# Mutating a nanobody against SirA

The starting design was a 113-residue nanobody (VHH) with no well-defined position on its target, the sporulation inhibitor of replication protein SirA from *Paenisporosarcina cavernae*. All structures and binding effects described here were computed, and would need experiments to confirm them.

Target sequence: MGLVREYIVIHVKEEYVPFIHGKENHIHELFTDTYSLKKEIPLEFMYVCKELYWEEFMNVVASQTQEDYVHFSINKPTIFMHHPIKGEANITIFDQFIHISCKGNAMLDLDIFSLLSKTSNTYFAFQKNSKSYGWLRPIKHFV

Starting nanobody: DVQLVESGGGLVQPGGSLRLSCAASESISSFYLIAWYRQGPGEQRELVAVILRAGLELYADSVKGRFTISRDNAKNMVYLLMSNLRPEDTAVYYCNRSETEPWGQGTQVTVSS

This is the structural model for those sequences.
């Protein structure tokens, strides 16, 4: 079993996006400091971010299941994603953030980011136990 | 439940400075963020500056380098130090924890020559 890559994705309110632009490293430091001490996301994110709605994601998943060799299994609040070549992922939708765990090829991670980006341009991701973070659209190389 | 009272506004010439104050009825040390907003004539209320509980300061592009948000937990006060003021900074300024909380009366800032 290969290494698991984990992400926390937040849905930043549009009015905060320009405020965070140029300050992404500071937001990442806040996340990292809080997570290293408490294994929780910073509670400040509850105020900067939009609430997430399960139904929005179900509409996107439904649009994918007709044409792709990707298999989805649903157990609210989790979407299980299986690709026969790329690997497996769990996507759990909490009220304030999305937790993603991925096994296998990193191209699966990009597929998931693309899927989320169909619903909004203001998703921001942190990779756990990594220096990688960034906006999902436009997707930039994680630093 | 929490009351935030804005003060410190006034009339100032372009290039001038003002310090706005936000007095809280409860301890601000537990607030995860406090923000300043402003509303100009005929405009929607807009976010200007934010201070997070951890101390991170965030600013709108239009005020970066000119405005400084700060907090004094011991005095239950939040401040907005405004410098190099411009006519477009004319607005009623409000402090709040989020847009879904009740708004105070605000404090008028007028920048005019």

Residues are numbered sequentially along each chain, without an antibody numbering scheme. The CDRs are the nanobody's three variable loops, and the framework is the fold that carries them. Each variant was made from, and compared with, the best design so far, called the template. The starting design was the first template.

## Variant 1: L52I

The mutation L52I in CDR2 weakened predicted binding. Isoleucine has the size and hydrophobicity of leucine but branches closer to the backbone, which may have suited this position less well. Neither design had a reliable placement on SirA, so no particular contact could explain the loss. The template kept L52.

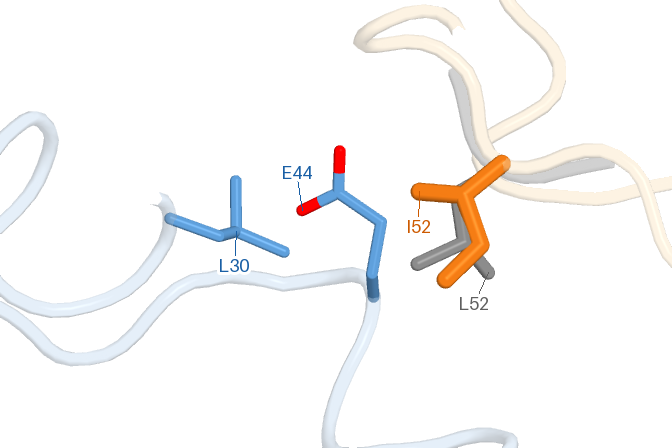
L52I, with the old side chain in gray, the new one in orange, and target residues L30 and E44 in blue. Here and below, any dashes link polar atoms that lie close in one sampled model; the text goes by what most predictions agree on, which may be fewer bonds.

## Variant 2: L33Y and L52P

Combining L33Y in CDR1 with L52P in CDR2 also gave weaker predicted binding, and the nanobody's position remained uncertain. Tyrosine added a bulky ring, while proline restricted the backbone and removed its amide hydrogen. Either could have been responsible, and both were dropped.

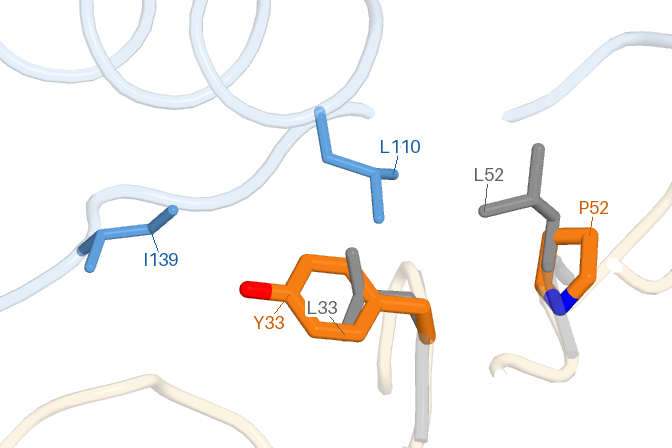
L33Y and L52P with target residues L110 and I139, the old binder laid onto the new pose.

## Variant 3: E57D and Y59I

Predicted binding was weaker with the CDR2 pair E57D and Y59I. The first shortened an acidic side chain by one carbon, and the second replaced an aromatic ring with a branched hydrocarbon. There was no dependable interface from which to read a cause, and the template stayed as it was.

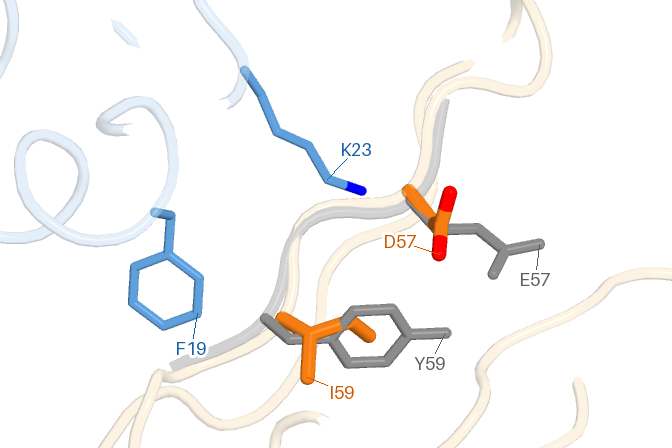
E57D and Y59I with target residues F19 and K23.

## Variant 4: R53T and E99R

R53T in CDR2 and E99R in CDR3 together made predicted binding weaker. One loop lost a positive charge while the other exchanged a negative charge for a positive one. The complex remained poorly defined, and this comparison alone could not separate the two effects. The pair was set aside.

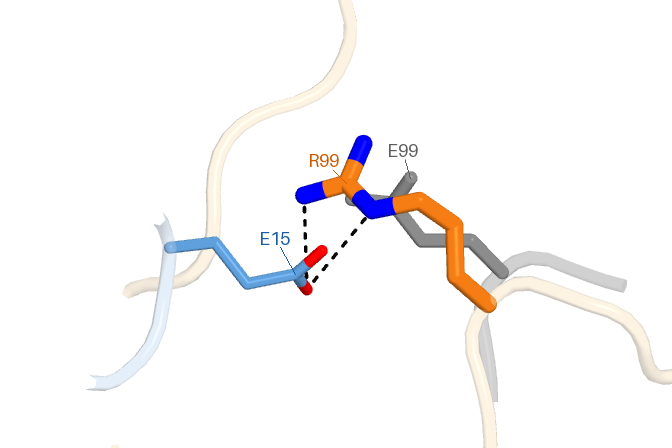
The E99R mutation of this pair, with target residue E15.

## Variant 5: Y32R

With Y32R in CDR1, the nanobody was predicted to bind more weakly. A flat aromatic side chain gave way to a flexible, charged one, possibly removing a useful packing surface, although the modelled placement was too uncertain to show this. Y32 was retained.

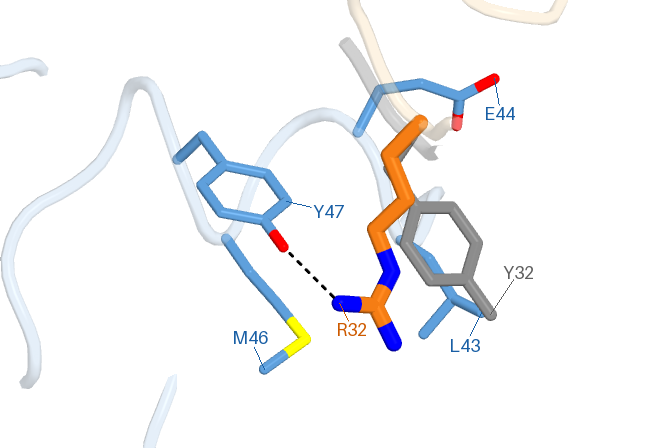
Y32R with target residues L43, E44, M46 and Y47.

## Variant 6: Y59R

The same substitution in CDR2, Y59R, likewise weakened predicted binding. The added positive charge did not settle the nanobody onto SirA, so there were no trustworthy contacts to interpret. The mutation was not kept.

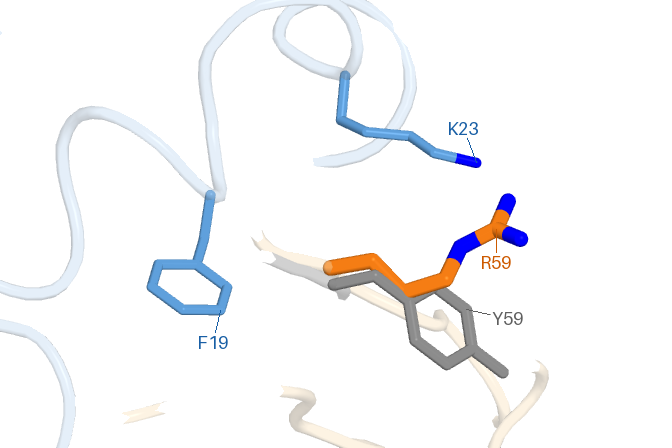
Y59R with target residues F19 and K23.

## Variant 7: Y59H

Y59H left predicted binding weaker than the template's. Histidine preserved a ring at this CDR2 position, though a smaller and more polar one, suggesting that a ring alone could not stand in for tyrosine. The binding geometry was still unresolved, and Y59 stayed.

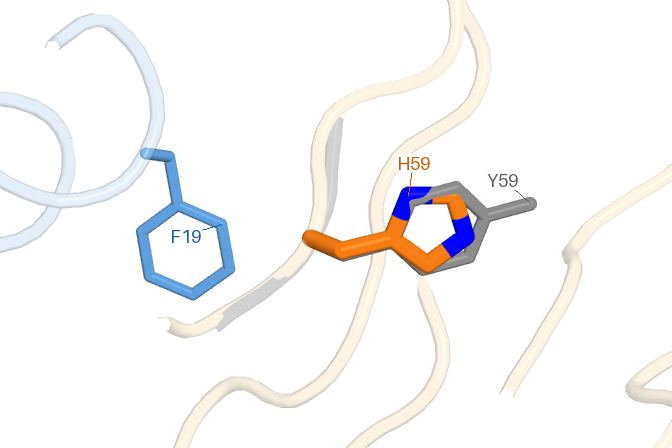
Y59H with target residue F19.

## Variant 8: L33E

Weaker predicted binding followed L33E in CDR1. Glutamate is costly to bury without a polar partner, so it may have been a poor replacement for hydrophobic leucine, but no reliable pose was available to check that idea. The starting design remained the template.

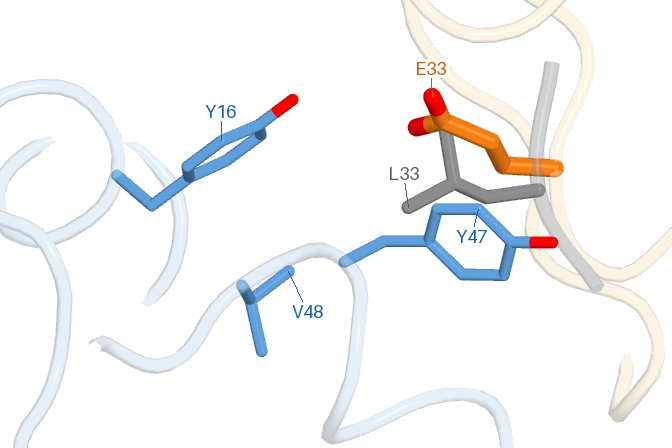
L33E with target residues Y16, Y47 and V48.

## Variant 9: E99R

On its own, E99R in CDR3 made predicted binding far stronger. The nanobody now adopted a well-defined pose, in which R99 lay against target E15 and formed a salt bridge with it. The original glutamate would probably have been repelled by that acidic residue, so reversing the charge may have both removed a penalty and added an attraction. This variant became the template.

Variant 4 had differed from this one only by R53T, which evidently cancelled the benefit, although the contacts did not reveal why. A useful mutation can be hidden by the one it is paired with.

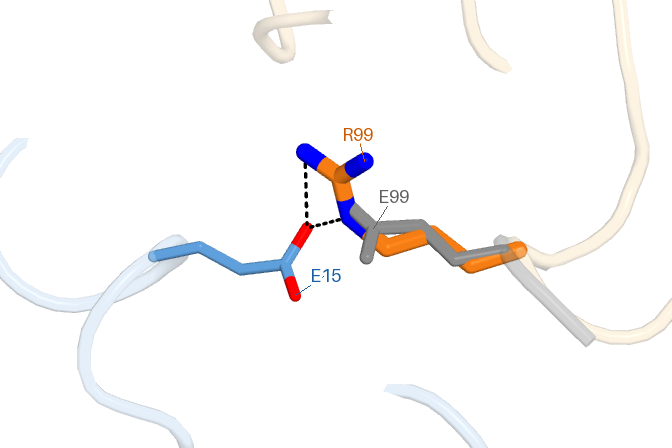
E99R with target residue E15.

## Variant 10: L52R and L58W

Predicted binding became far weaker when L52R and L58W were introduced into CDR2. In the template, L52 rested against target E44, and L58 against target F19 and K23. The variant lost its defined pose altogether. An arginine near E44 might have offered another salt bridge, but both replacements were larger than leucine and either may have crowded the interface. Neither was carried forward.

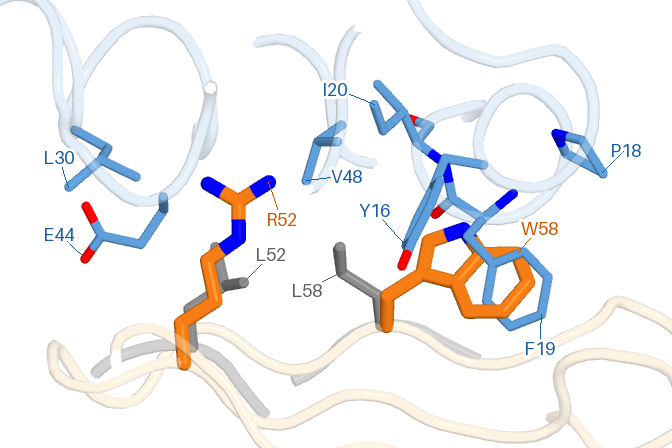
L52R and L58W, the variant laid onto the earlier design's pose, with target residues including Y16, F19, L30 and E44.

## Variant 11: R99S

R99S in CDR3 greatly weakened predicted binding. Short, neutral serine could not reproduce the salt bridge to target E15, and the nanobody again lacked a clear position. Since neither glutamate nor serine supported the pose, simply removing the negative charge appeared insufficient. Arginine's positive charge, its reach, or both probably mattered, and the template kept R99.

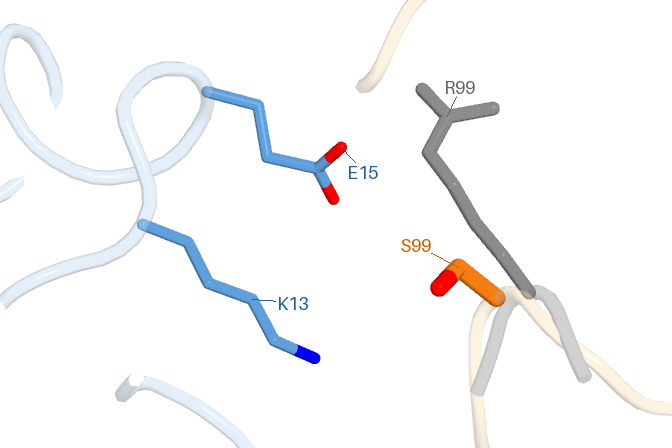
R99S with target residues K13 and E15.

## Variant 12: Y32H

The CDR1 mutation Y32H produced weaker predicted binding. Histidine touched the same target residues as tyrosine had, L43, E44 and Y47, but the pose shifted. Its smaller ring may have covered this helical patch less effectively: having the same neighbours does not guarantee the same fit. As after Y32R, tyrosine was retained.

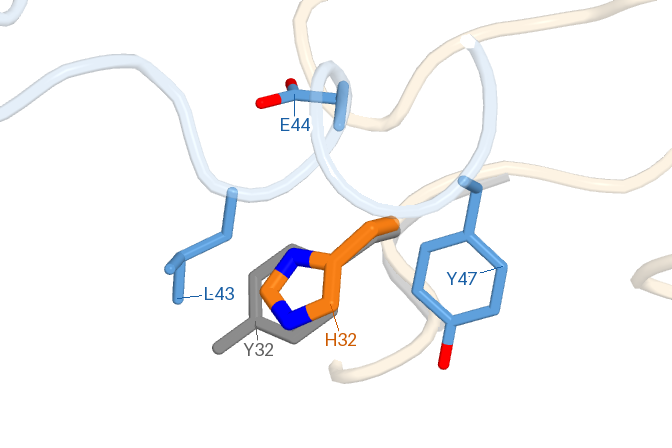
Y32H with target residues L43, E44 and Y47.

## Variant 13: A54N

With A54N in CDR2, predicted binding was much stronger. Alanine had only grazed target L30 and E44, whereas the longer asparagine packed against L30.

The interface also changed elsewhere. Binder framework residue L47 gained contact with target E15, and binder S98 formed hydrogen bonds to target Y16 and the backbone of target Y47. Binder R99 stopped packing against E15 but kept its salt bridge. The gain may therefore have come from a broader adjustment in fit as well as from the local contact. The new template carried E99R and A54N.

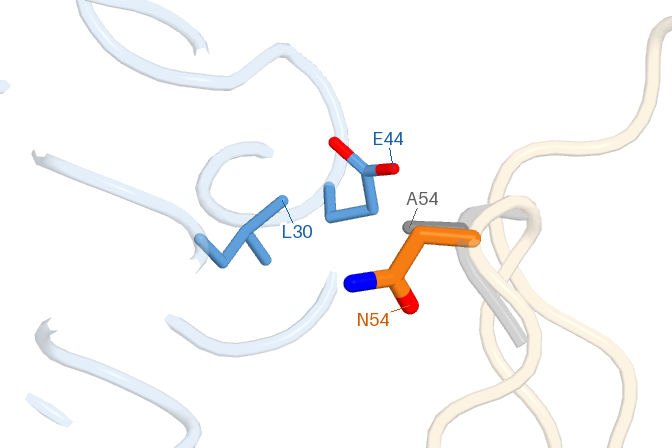
A54N with target residues L30 and E44.

## Variant 14: L52F and L56Y

Two aromatic substitutions in CDR2, L52F and L56Y, made predicted binding much weaker. L52 had contacted target E44 and L56 had contacted target H26, but with the rings in their place the nanobody could no longer be positioned reliably. Excess bulk was a plausible cause, though it could not be assigned to either site. Both leucines stayed.

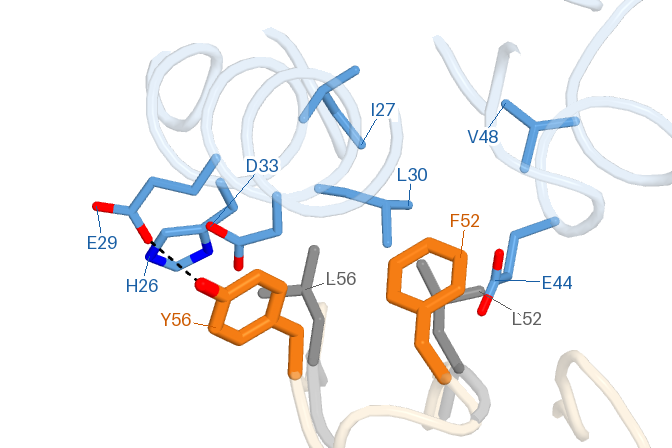
L52F and L56Y with target residues including H26, I27, L30 and E44.

## Variant 15: L33V and E101Y

Pairing L33V in CDR1 with E101Y in CDR3 strengthened predicted binding. L33 had touched target Y16 and Y47, while the smaller valine touched E44 and Y47. E101 had lacked a consistent partner, but the new tyrosine lay against target Y47. Binder V50 also gained packing against target Y16 and F19, while binder S98 lost its hydrogen bonds and its packing against Y47.

Better packing around the target's aromatic residues seemed to outweigh the lost hydrogen bonds. That is chemically reasonable, because interface hydrogen bonds often merely replace bonds to water. Neither mutation was tested alone, so they shared the credit, and both joined the template.

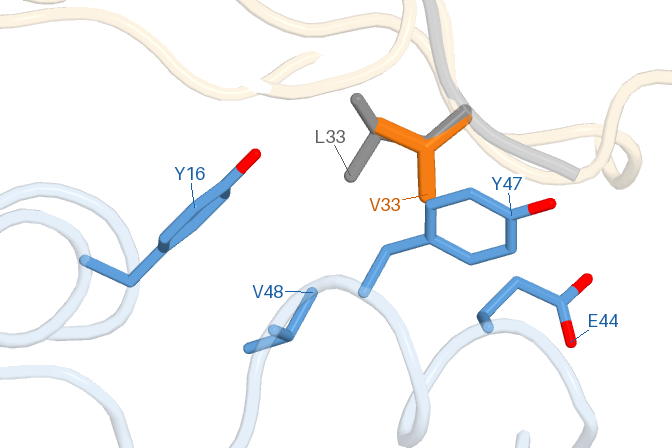
The L33V mutation of this pair, with target residues Y16, E44, Y47 and V48.

## Variant 16: L56H and L58F

The variant carrying L56H and L58F in CDR2 was predicted to bind far more weakly. H56 still met target H26, and F58 kept leucine's contacts with target F19 and K23 while also reaching H26 and I27. However, binder V50 lost its packing against F19. The larger ring may have disturbed the neighbouring fit, or histidine may have been too polar for its site. Touching more of the target was no assurance of a gain, and the pair was discarded.

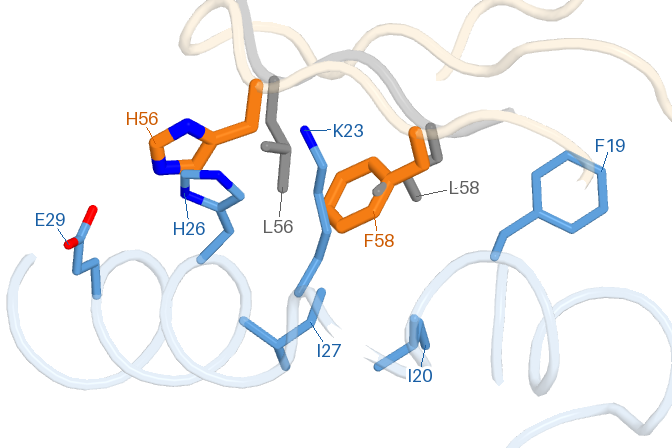
L56H and L58F with target residues including F19, K23, H26 and I27.

## Variant 17: V50T and Y59L

Predicted binding was essentially unchanged by V50T and Y59L in CDR2. Valine had packed against target Y16 and F19. Threonine, similar in shape but bearing a hydroxyl, kept the Y16 contact and added a hydrogen bond to it, while losing F19. Y59 had only brushed target P18 and F19, and L59 just brushed F19. Binder L58 also gained contact with Y16. These gains and losses may have balanced, and the template was not replaced.

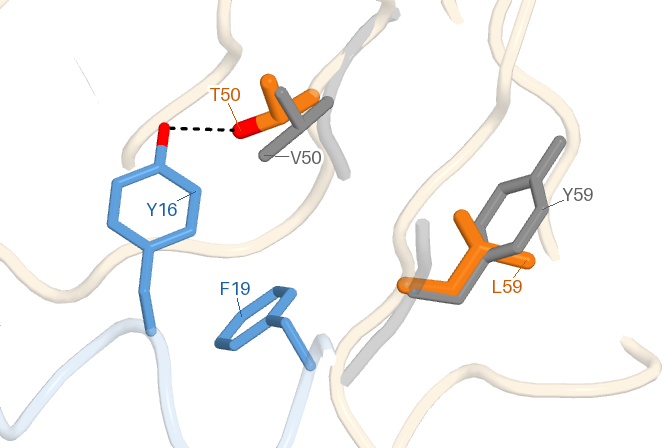
V50T and Y59L with target residues Y16 and F19.

## The final design: L33V, A54N, E99R and E101Y

The best design overall was variant 15. Its four mutations gave a confidently modelled interface and far stronger predicted binding than the starting nanobody.

Final nanobody: DVQLVESGGGLVQPGGSLRLSCAASESISSFYVIAWYRQGPGEQRELVAVILRNGLELYADSVKGRFTISRDNAKNMVYLLMSNLRPEDTAVYYCNRSRTYPWGQGTQVTVSS

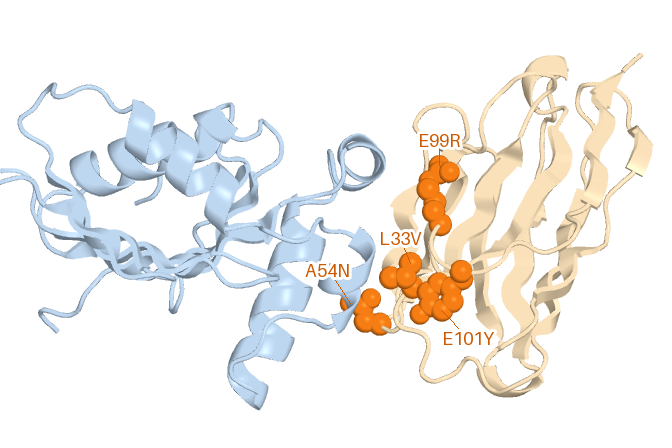
The final complex, with SirA in pale blue, the nanobody in pale orange, and side chains that differ from the start as orange spheres.

## What SirA wants from a binder

The predictions favored a long, positively charged side chain opposite target E15. Arginine at binder position 99 supplied it, and both glutamate and serine were far poorer there.

Around target L43, E44 and Y47, they favored tyrosine at binder position 32, together with the pairing of a small hydrophobic V33 and an aromatic Y101. Target F19 was covered by compact nonpolar side chains from binder L47, V50, L58 and A60, with L47 and V50 also meeting target Y16, so the framework contributed alongside the loops. Binder L52 and L56 packed against target E44 and H26, respectively. Asparagine was strongly preferred to alanine at binder position 54, although its L30 contact was not among the main ones in the final model. Arginine was preferred to threonine at 53, without an evident contact to explain it.

The predictions argued against replacing the binder's leucines at 52, 56 and 58. Every variant that did so had weaker predicted binding, though most of that evidence came from paired mutations. They also disfavored arginine or histidine at 32 and 59, and glutamate at 33, while tolerating T50 and L59 together. Overall, they favored a salt bridge to target E15, tyrosines around target Y47, and modestly sized aliphatic side chains across the neighbouring helical surface.